# Shaping a nanobody against a dynein light chain

The target was a dynein light chain from the alga Emiliania huxleyi. Its site spanned two helical stretches, neighbouring loops and a little of a strand, mixing hydrophobic and charged side chains.

Target sequence: MDDDEGVAFEGETIKPLVERIVQKEIAPDYLWNAKSSDLQSVVIENILKELAAENENAAREGKRPFKFVVLCELQQNVGAGLANACTCHWDSSTDGHCVFKYETEHVQALVTVYGVQN

Starting nanobody: QVQLQESGGGLVQAGGSLRLSCAASEHSLSLATLGWFRQAPGKEREFVAAIVRITSNTYYADSVKGRFTISRDNAKRTQYLQMSSLKPEDTAVYYCAAQEEIRYVGSEEDYDYWGQGTQVTVSS

The predicted pose of the binder on its target:
């Protein structure tokens, strides 16, 4: 694996990408409503668009692409509790994740991106 | 507004080495891709190298593979282009560039921010 030596999914490097998209799509005055699933889909699709573009760059050079999973959890900010947990059975030297929490007066968004090496 | 500033250009003899640096402003934390392009006199600007933040993958034009190395110092928000085994045909103005969103790394039209350029001259 000499060509992909040292390639690893680092959550700190992806966080700015996630933050930019979440802050662009979820306005501070956005109110939770019956169509909030459309907003989740837009956030997820925009993140995946950039991740797919990087996989295309990698493919052109014969580099190993990542498989990505993006979760977007959107919750009305009403003081209810939430416990969320995840653990992964994977290769910790290449695989990783990023968790980004965005909170406004009205909603909380928790966006998680997992990257696993093919 | 993101500002990119190249440094380290100059005159070097063929076979020599030179390291270019590109410093980005504080706003650079959101930059997805950092890259280098070059333009020789009378020619179109061409892709040299890029590094994508989220994967740390590096990409090189065929003409520089094995001779040039792009790297990044995340703590200093600086990227470097180490050039070795330089040839007279490497003579050009070298431009640092960046993508705000990840797109194709080899197309100059997909880069949002550009430096002023630094001259590299390789004498025979």
């Amino acid at each position: 694996m000499d060509d992909d030596e040292g390639v690893a999914f680092e959550g700190e490097t992806i966080k700015p990408l996630v933050e930019r998209i979440v802050q662009k799509e979820i306005a501070p005055d956005y109110l939770w409503n019956a169509k909030s699933s459309d907003l989740q889909s837009v956030v997820i699709e925009n993140i995946l668009k950039e991740l797919a573009a990087e996989n295309e760059n990698a493919a052109r050079e014969g580099k190993r692409p990542f498989k990505f999973v993006v979760l977007c959890e959107l919750q009305q900010n009403v003081g209810a509790g939430l416990a969320n947990a995840c653990t992964c059975h994977w290769d910790s030297s290449t695989d990783g994740h990023c968790v980004f929490k965005y909170e406004t007066e009205h909603v909380q968004a928790l966006v998680t991106v997992y990257g696993v090496q093919n | 507004q993101v500002q990119l500033q190249e440094s380290g250009g100059g005159l070097v003899q063929a076979g020599g080495s030179l390291r270019l640096s590109c410093a980005a402003s504080e706003h650079s934390l959101s930059l997805a891709t950092l890259g280098w392009f070059r333009q020789a006199p009378g020619k179109e600007r061409e892709f040299v190298a890029a590094i994508v933040r989220i994967t740390s993958n590096t990409y090189y034009a065929d003409s520089v593979k094995g001779r040039f190395t792009i790297s990044r110092d995340n703590a200093k928000r600086t990227q470097y282009l180490q050039m070795s085994s330089l040839k007279p045909e490497d003579t050009a103005v070298y431009y640092c560039a960046a993508q705000e969103e990840i797109r194709y790394v080899g197309s100059e039209e997909d880069y949002d921010y550009w430096g002023q350029g630094t001259q590299v001259t390789v004498s025979s």

All structures were predicted and all binding outcomes inferred from them; nothing was measured. Each variant was built on the template, the best design up to that point. Substitutions were always in the nanobody, and numbering is sequential along each chain.

## 1. Position 52

V to L at position 52 enlarged a CDR2 residue resting against target E54. The predicted loss was large, and the nanobody could no longer be placed reliably. Leucine may have been too bulky here.

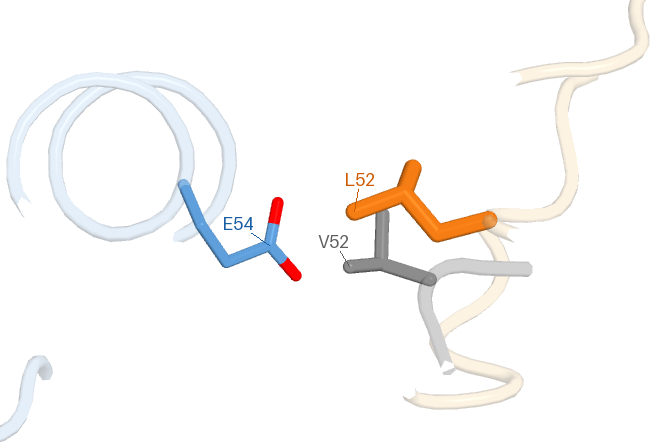
V to L at position 52, with the old side chain gray, the new one orange and target E54 blue. Throughout, dashed lines are the polar contacts of just the one model drawn; the text follows the consensus of the predictions, so the two can differ.

## 2. Positions 32 and 54

A to Q at position 32, in CDR1, accompanied I to V at position 54, in CDR2. Alanine had no steady partner; isoleucine touched target I14 and hydrogen-bonded through its backbone to T13.

The modelled interface improved, making this the template. Valine kept those contacts, and both new residues reached target L17. Covering that hydrophobic side chain probably helped, though neither substitution was tested alone.

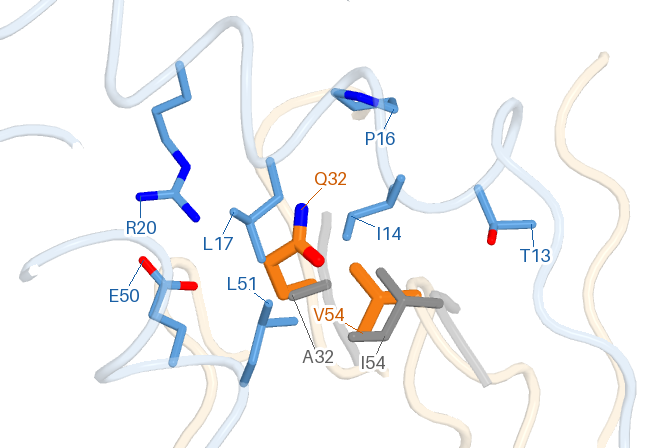
A to Q at position 32 and I to V at position 54, near target T13, I14 and L17.

## 3. Position 53

R to K at position 53 shortened a CDR2 side chain lying against target P16. This was predicted to be beneficial and was carried forward.

Lysine settled against target T13, whose backbone gained a hydrogen bond from binder Q32. Binder V54 added contact with target F9 and a backbone-to-backbone bond with E10, suggesting that lysine let the loop seat more closely.

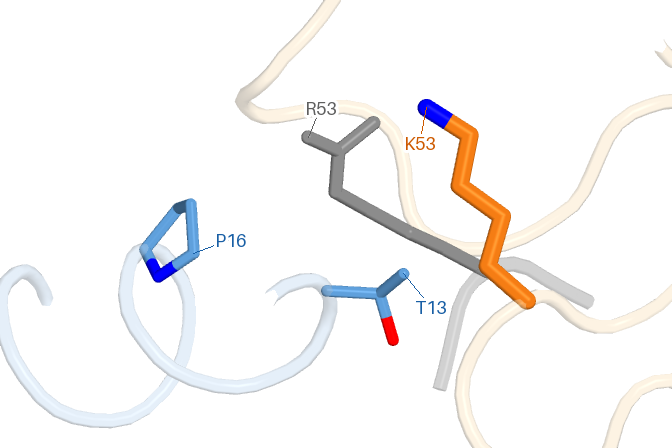
R to K at position 53, beside target T13 and P16.

## 4. Positions 32 and 104

Q to L at position 32 was paired with Y to K at position 104, in CDR3. Glutamine had engaged target T13 and L17, and tyrosine target R60.

The modelled interaction got weaker, so the template stood. Leucine still touched L17 but could not hydrogen-bond to T13, while lysine put a positive charge beside R60. Either could explain the loss.

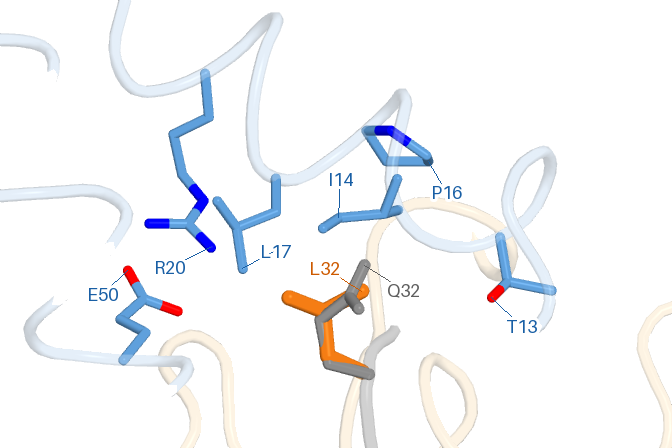
Q to L at position 32, near target T13 and L17.

## 5. Positions 29 and 104

This variant combined L to I at position 29, which grazed target P16, with Y to I at position 104, which contacted target R60. The pair was predicted to be neutral and was not kept. Binder I29 stayed peripheral and I104 touched target E56 and R60, so the aromatic ring seemed dispensable.

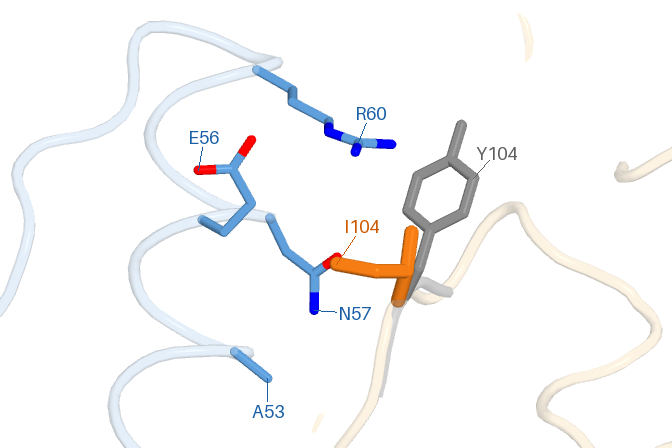
Y to I at position 104, beside target E56 and R60.

## 6. Positions 29, 57, 59 and 102

The substitutions were L to V at position 29, N to D at 57, Y to R at 59 and I to L at 102. Binder N57 and Y59 had both hydrogen-bonded to target E54, with the tyrosine lying along the helix. Binder I102 had touched target L17, E50 and E54.

The modelled interface deteriorated sharply, leaving no credible binding arrangement. Replacing two partners of E54 was a plausible cause.

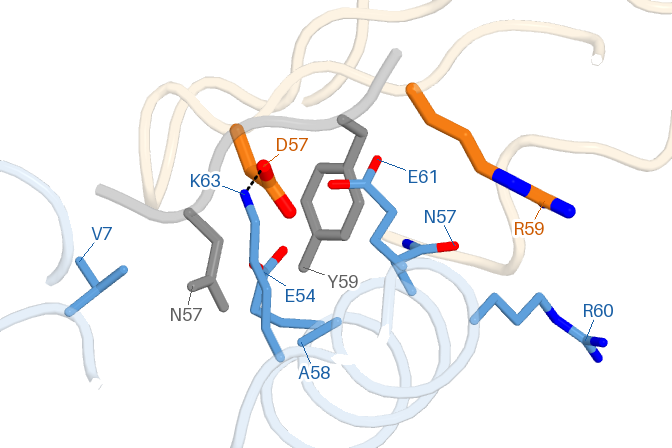
N to D at position 57 and Y to R at position 59, near target E54, E61 and K63.

## 7. Positions 30, 57, 59 and 101

S to D at position 30 joined N to A at 57, Y to V at 59 and E to L at 101. Serine had skimmed target P16, asparagine and tyrosine had bonded to target E54, and glutamate had formed a salt bridge with target R20.

The variant was predicted to bind far more weakly. The nanobody shifted, and its Q32 left target T13 and L17 for R20. The nonpolar replacements could not supply the polar bonds that had probably held it in register.

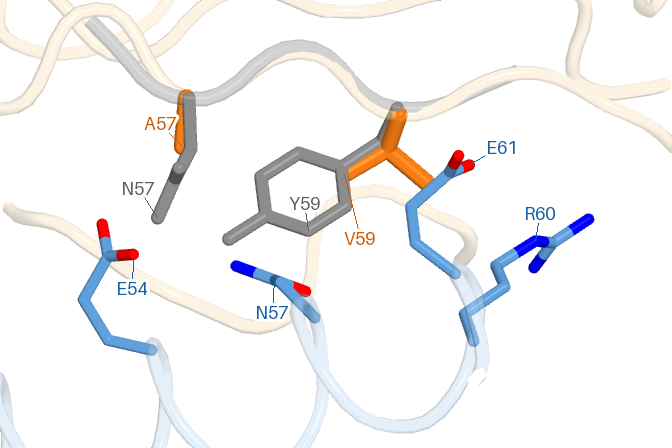
N to A at position 57 and Y to V at position 59, with target E54, N57, R60 and E61.

## 8. Position 57

N to D at position 57 altered only the binder asparagine that bonded to target E54 and touched K63. It was predicted to be strongly deleterious, and no dependable pose emerged.

Aspartate has nearly the same shape but swaps a hydrogen-bond donor for a negative charge, which likely repelled E54. This alone could have accounted for variant 6.

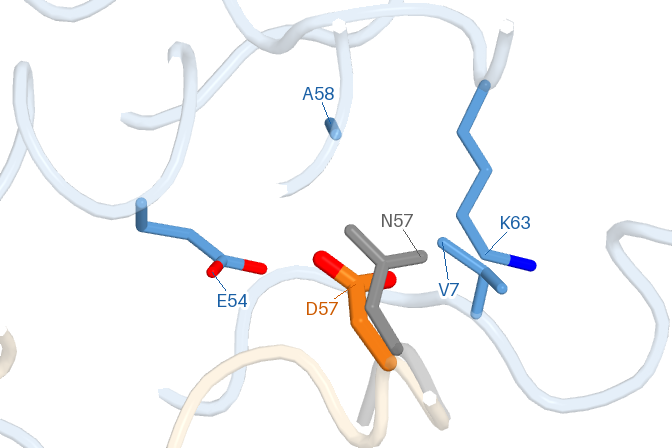
N to D at position 57, overlaid on the template's pose near target E54 and K63.

## 9. Positions 29, 56, 57 and 58

L to F at position 29 came with S to L at 56, N to S at 57 and T to A at 58. The three CDR2 residues had hydrogen-bonded to target E10, E54 and K63, respectively.

A large predicted loss followed. All three bonds disappeared, with binder L56 touching target G6 instead. Serine at 57 was perhaps too short to engage E54.

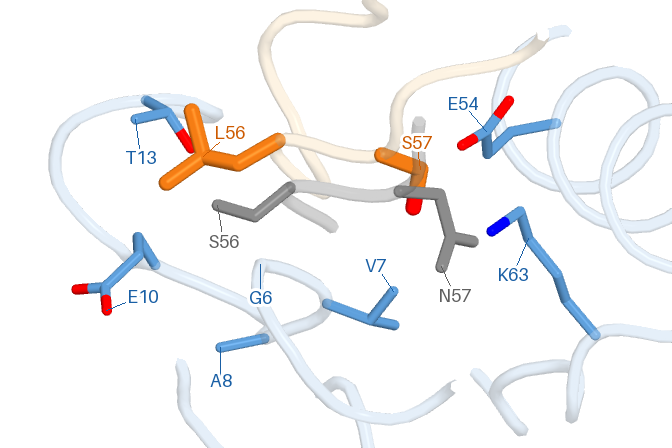
S to L at position 56 and N to S at position 57, near target G6, E10 and E54.

## 10. Positions 29, 56, 57 and 105

Next came L to V at position 29, S to N at 56, N to Y at 57 and V to P at 105. Serine and asparagine had bonded to target E10 and E54, and the backbone of binder V105 to target N57.

The combination was predicted to be deleterious. Tyrosine reached widely, including to target R64, F66 and Q117, but apparently could not offset losing those three bonds. Proline has no backbone NH to donate.

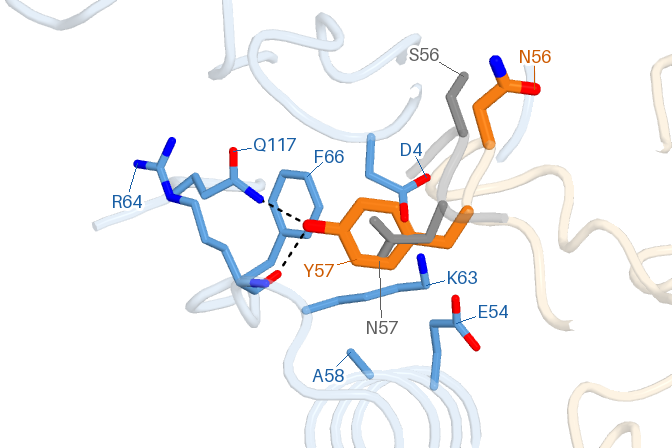
S to N at position 56 and N to Y at position 57, with target E54, R64, F66 and Q117.

## 11. Position 104

Y to D at position 104 replaced the ring against target R60 with an acid. The modelled interaction was essentially unchanged, and the template stayed. Aspartate formed a salt bridge with R60, perhaps just repaying the lost packing.

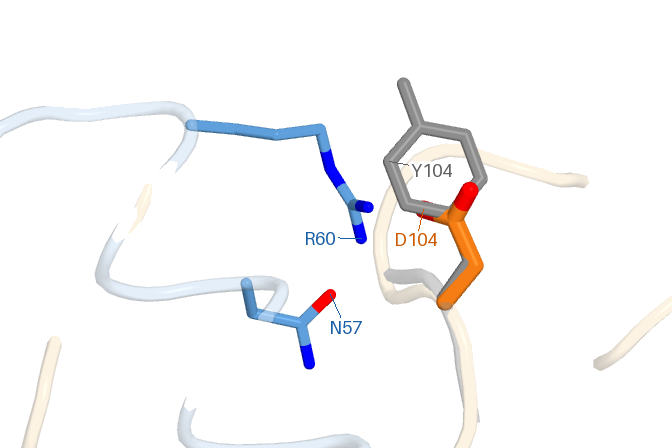
Y to D at position 104, beside target N57 and R60.

## 12. Positions 30, 104, 107 and 110

Y to D at position 104 returned alongside S to I at 30, S to L at 107 and D to N at 110. Tyrosine had touched target R60 and binder S30 had grazed P16; the others had no steady partners.

This variant was predicted to bind more tightly and became the template. Binder D104 and E100 formed salt bridges with target R60 and R20, respectively, although binder S56 lost its bond to E10. Since D104 alone had been neutral, the other substitutions probably contributed, but their own contacts did not explain how.

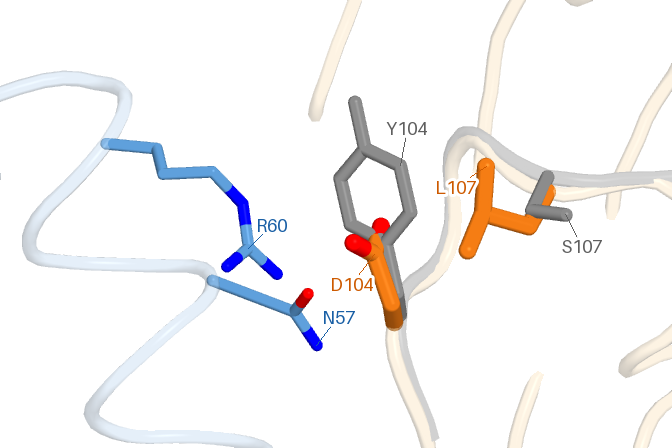
Y to D at position 104 and S to L at position 107, with target N57 and R60.

## 13. Position 53

K to R at position 53 restored arginine where lysine touched target T13. The modelled interface deteriorated. Arginine hydrogen-bonded to the T13 backbone, but binder V54 lost its hold on target F9 and E10. As in variant 3, lysine seemed to help through its neighbour.

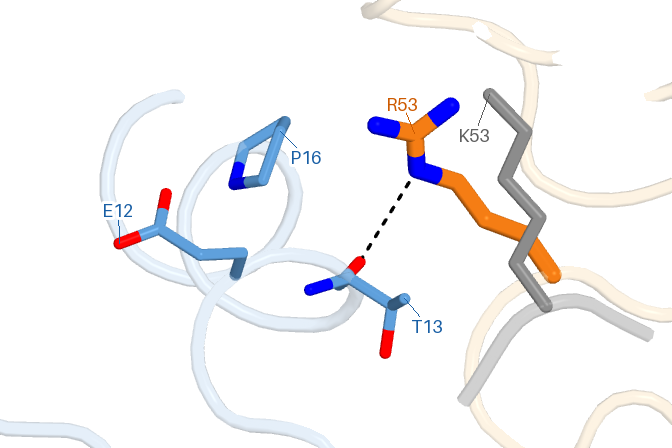
K to R at position 53, near target E12, T13 and P16.

## 14. Position 103

R to H at position 103 changed a CDR3 residue whose backbone bonded to target N57. The predicted effect was neutral, and arginine stayed. Histidine preserved the bond, suggesting that the side chain mattered little.

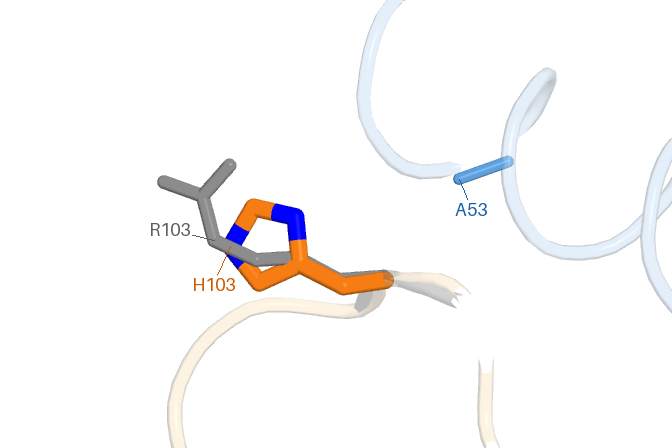
R to H at position 103, near target A53.

## 15. Positions 29, 55, 101 and 104

L to I at position 29 accompanied T to F at 55, E to Y at 101 and D to W at 104. Threonine had hydrogen-bonded to target E54, and the acids had paired with target R20 and R60.

The result was a predicted loss. Phenylalanine reached target F9, I14, F66 and F68, and tyrosine bonded to target K24. These additions apparently did not compensate for losing threonine's bond and both salt bridges.

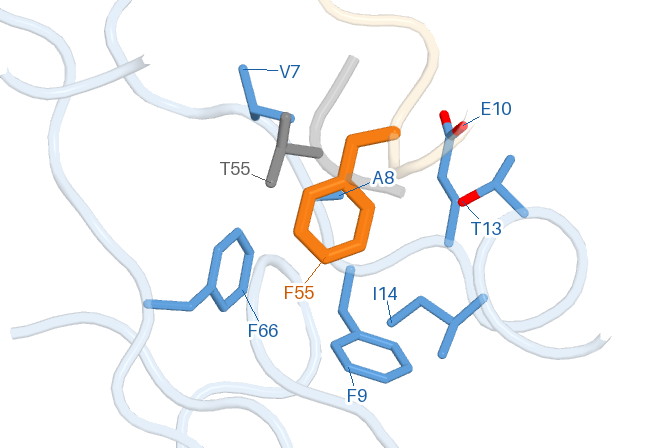
T to F at position 55, among target F9, I14 and F66.

## What this target wants

Variant 12 was the best design, predicted to bind far more tightly than the start. It carried I30, Q32, K53, V54, D104, L107 and N110.

Final nanobody: QVQLQESGGGLVQAGGSLRLSCAASEHSLILQTLGWFRQAPGKEREFVAAIVKVTSNTYYADSVKGRFTISRDNAKRTQYLQMSSLKPEDTAVYYCAAQEEIRDVGLEENYDYWGQGTQVTVSS

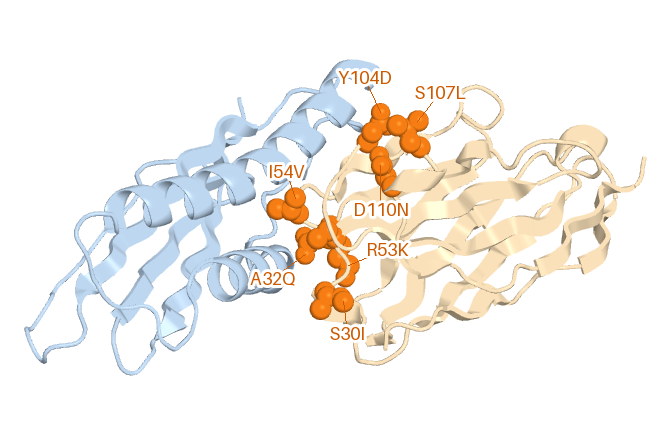
The final complex, with the target pale blue, the binder pale orange and substituted side chains as orange spheres.

The predictions favored hydrogen-bond donors around target E54, supplied by binder T55, N57 and Y59. They also favored compact valines at 52 and 54, with lysine at 53 and glutamine at 32 beside target T13. In CDR3, the preferred design set acids at 100 and 101 against target R20 and hydrophobic I102 against target L17. Position 104 accepted tyrosine, isoleucine or aspartate.

The models argued most directly against aspartate at 57, leucine at 52 and arginine at 53. More tentatively, they discouraged placing a positive charge beside target R60 or trading established polar bonds for bulk.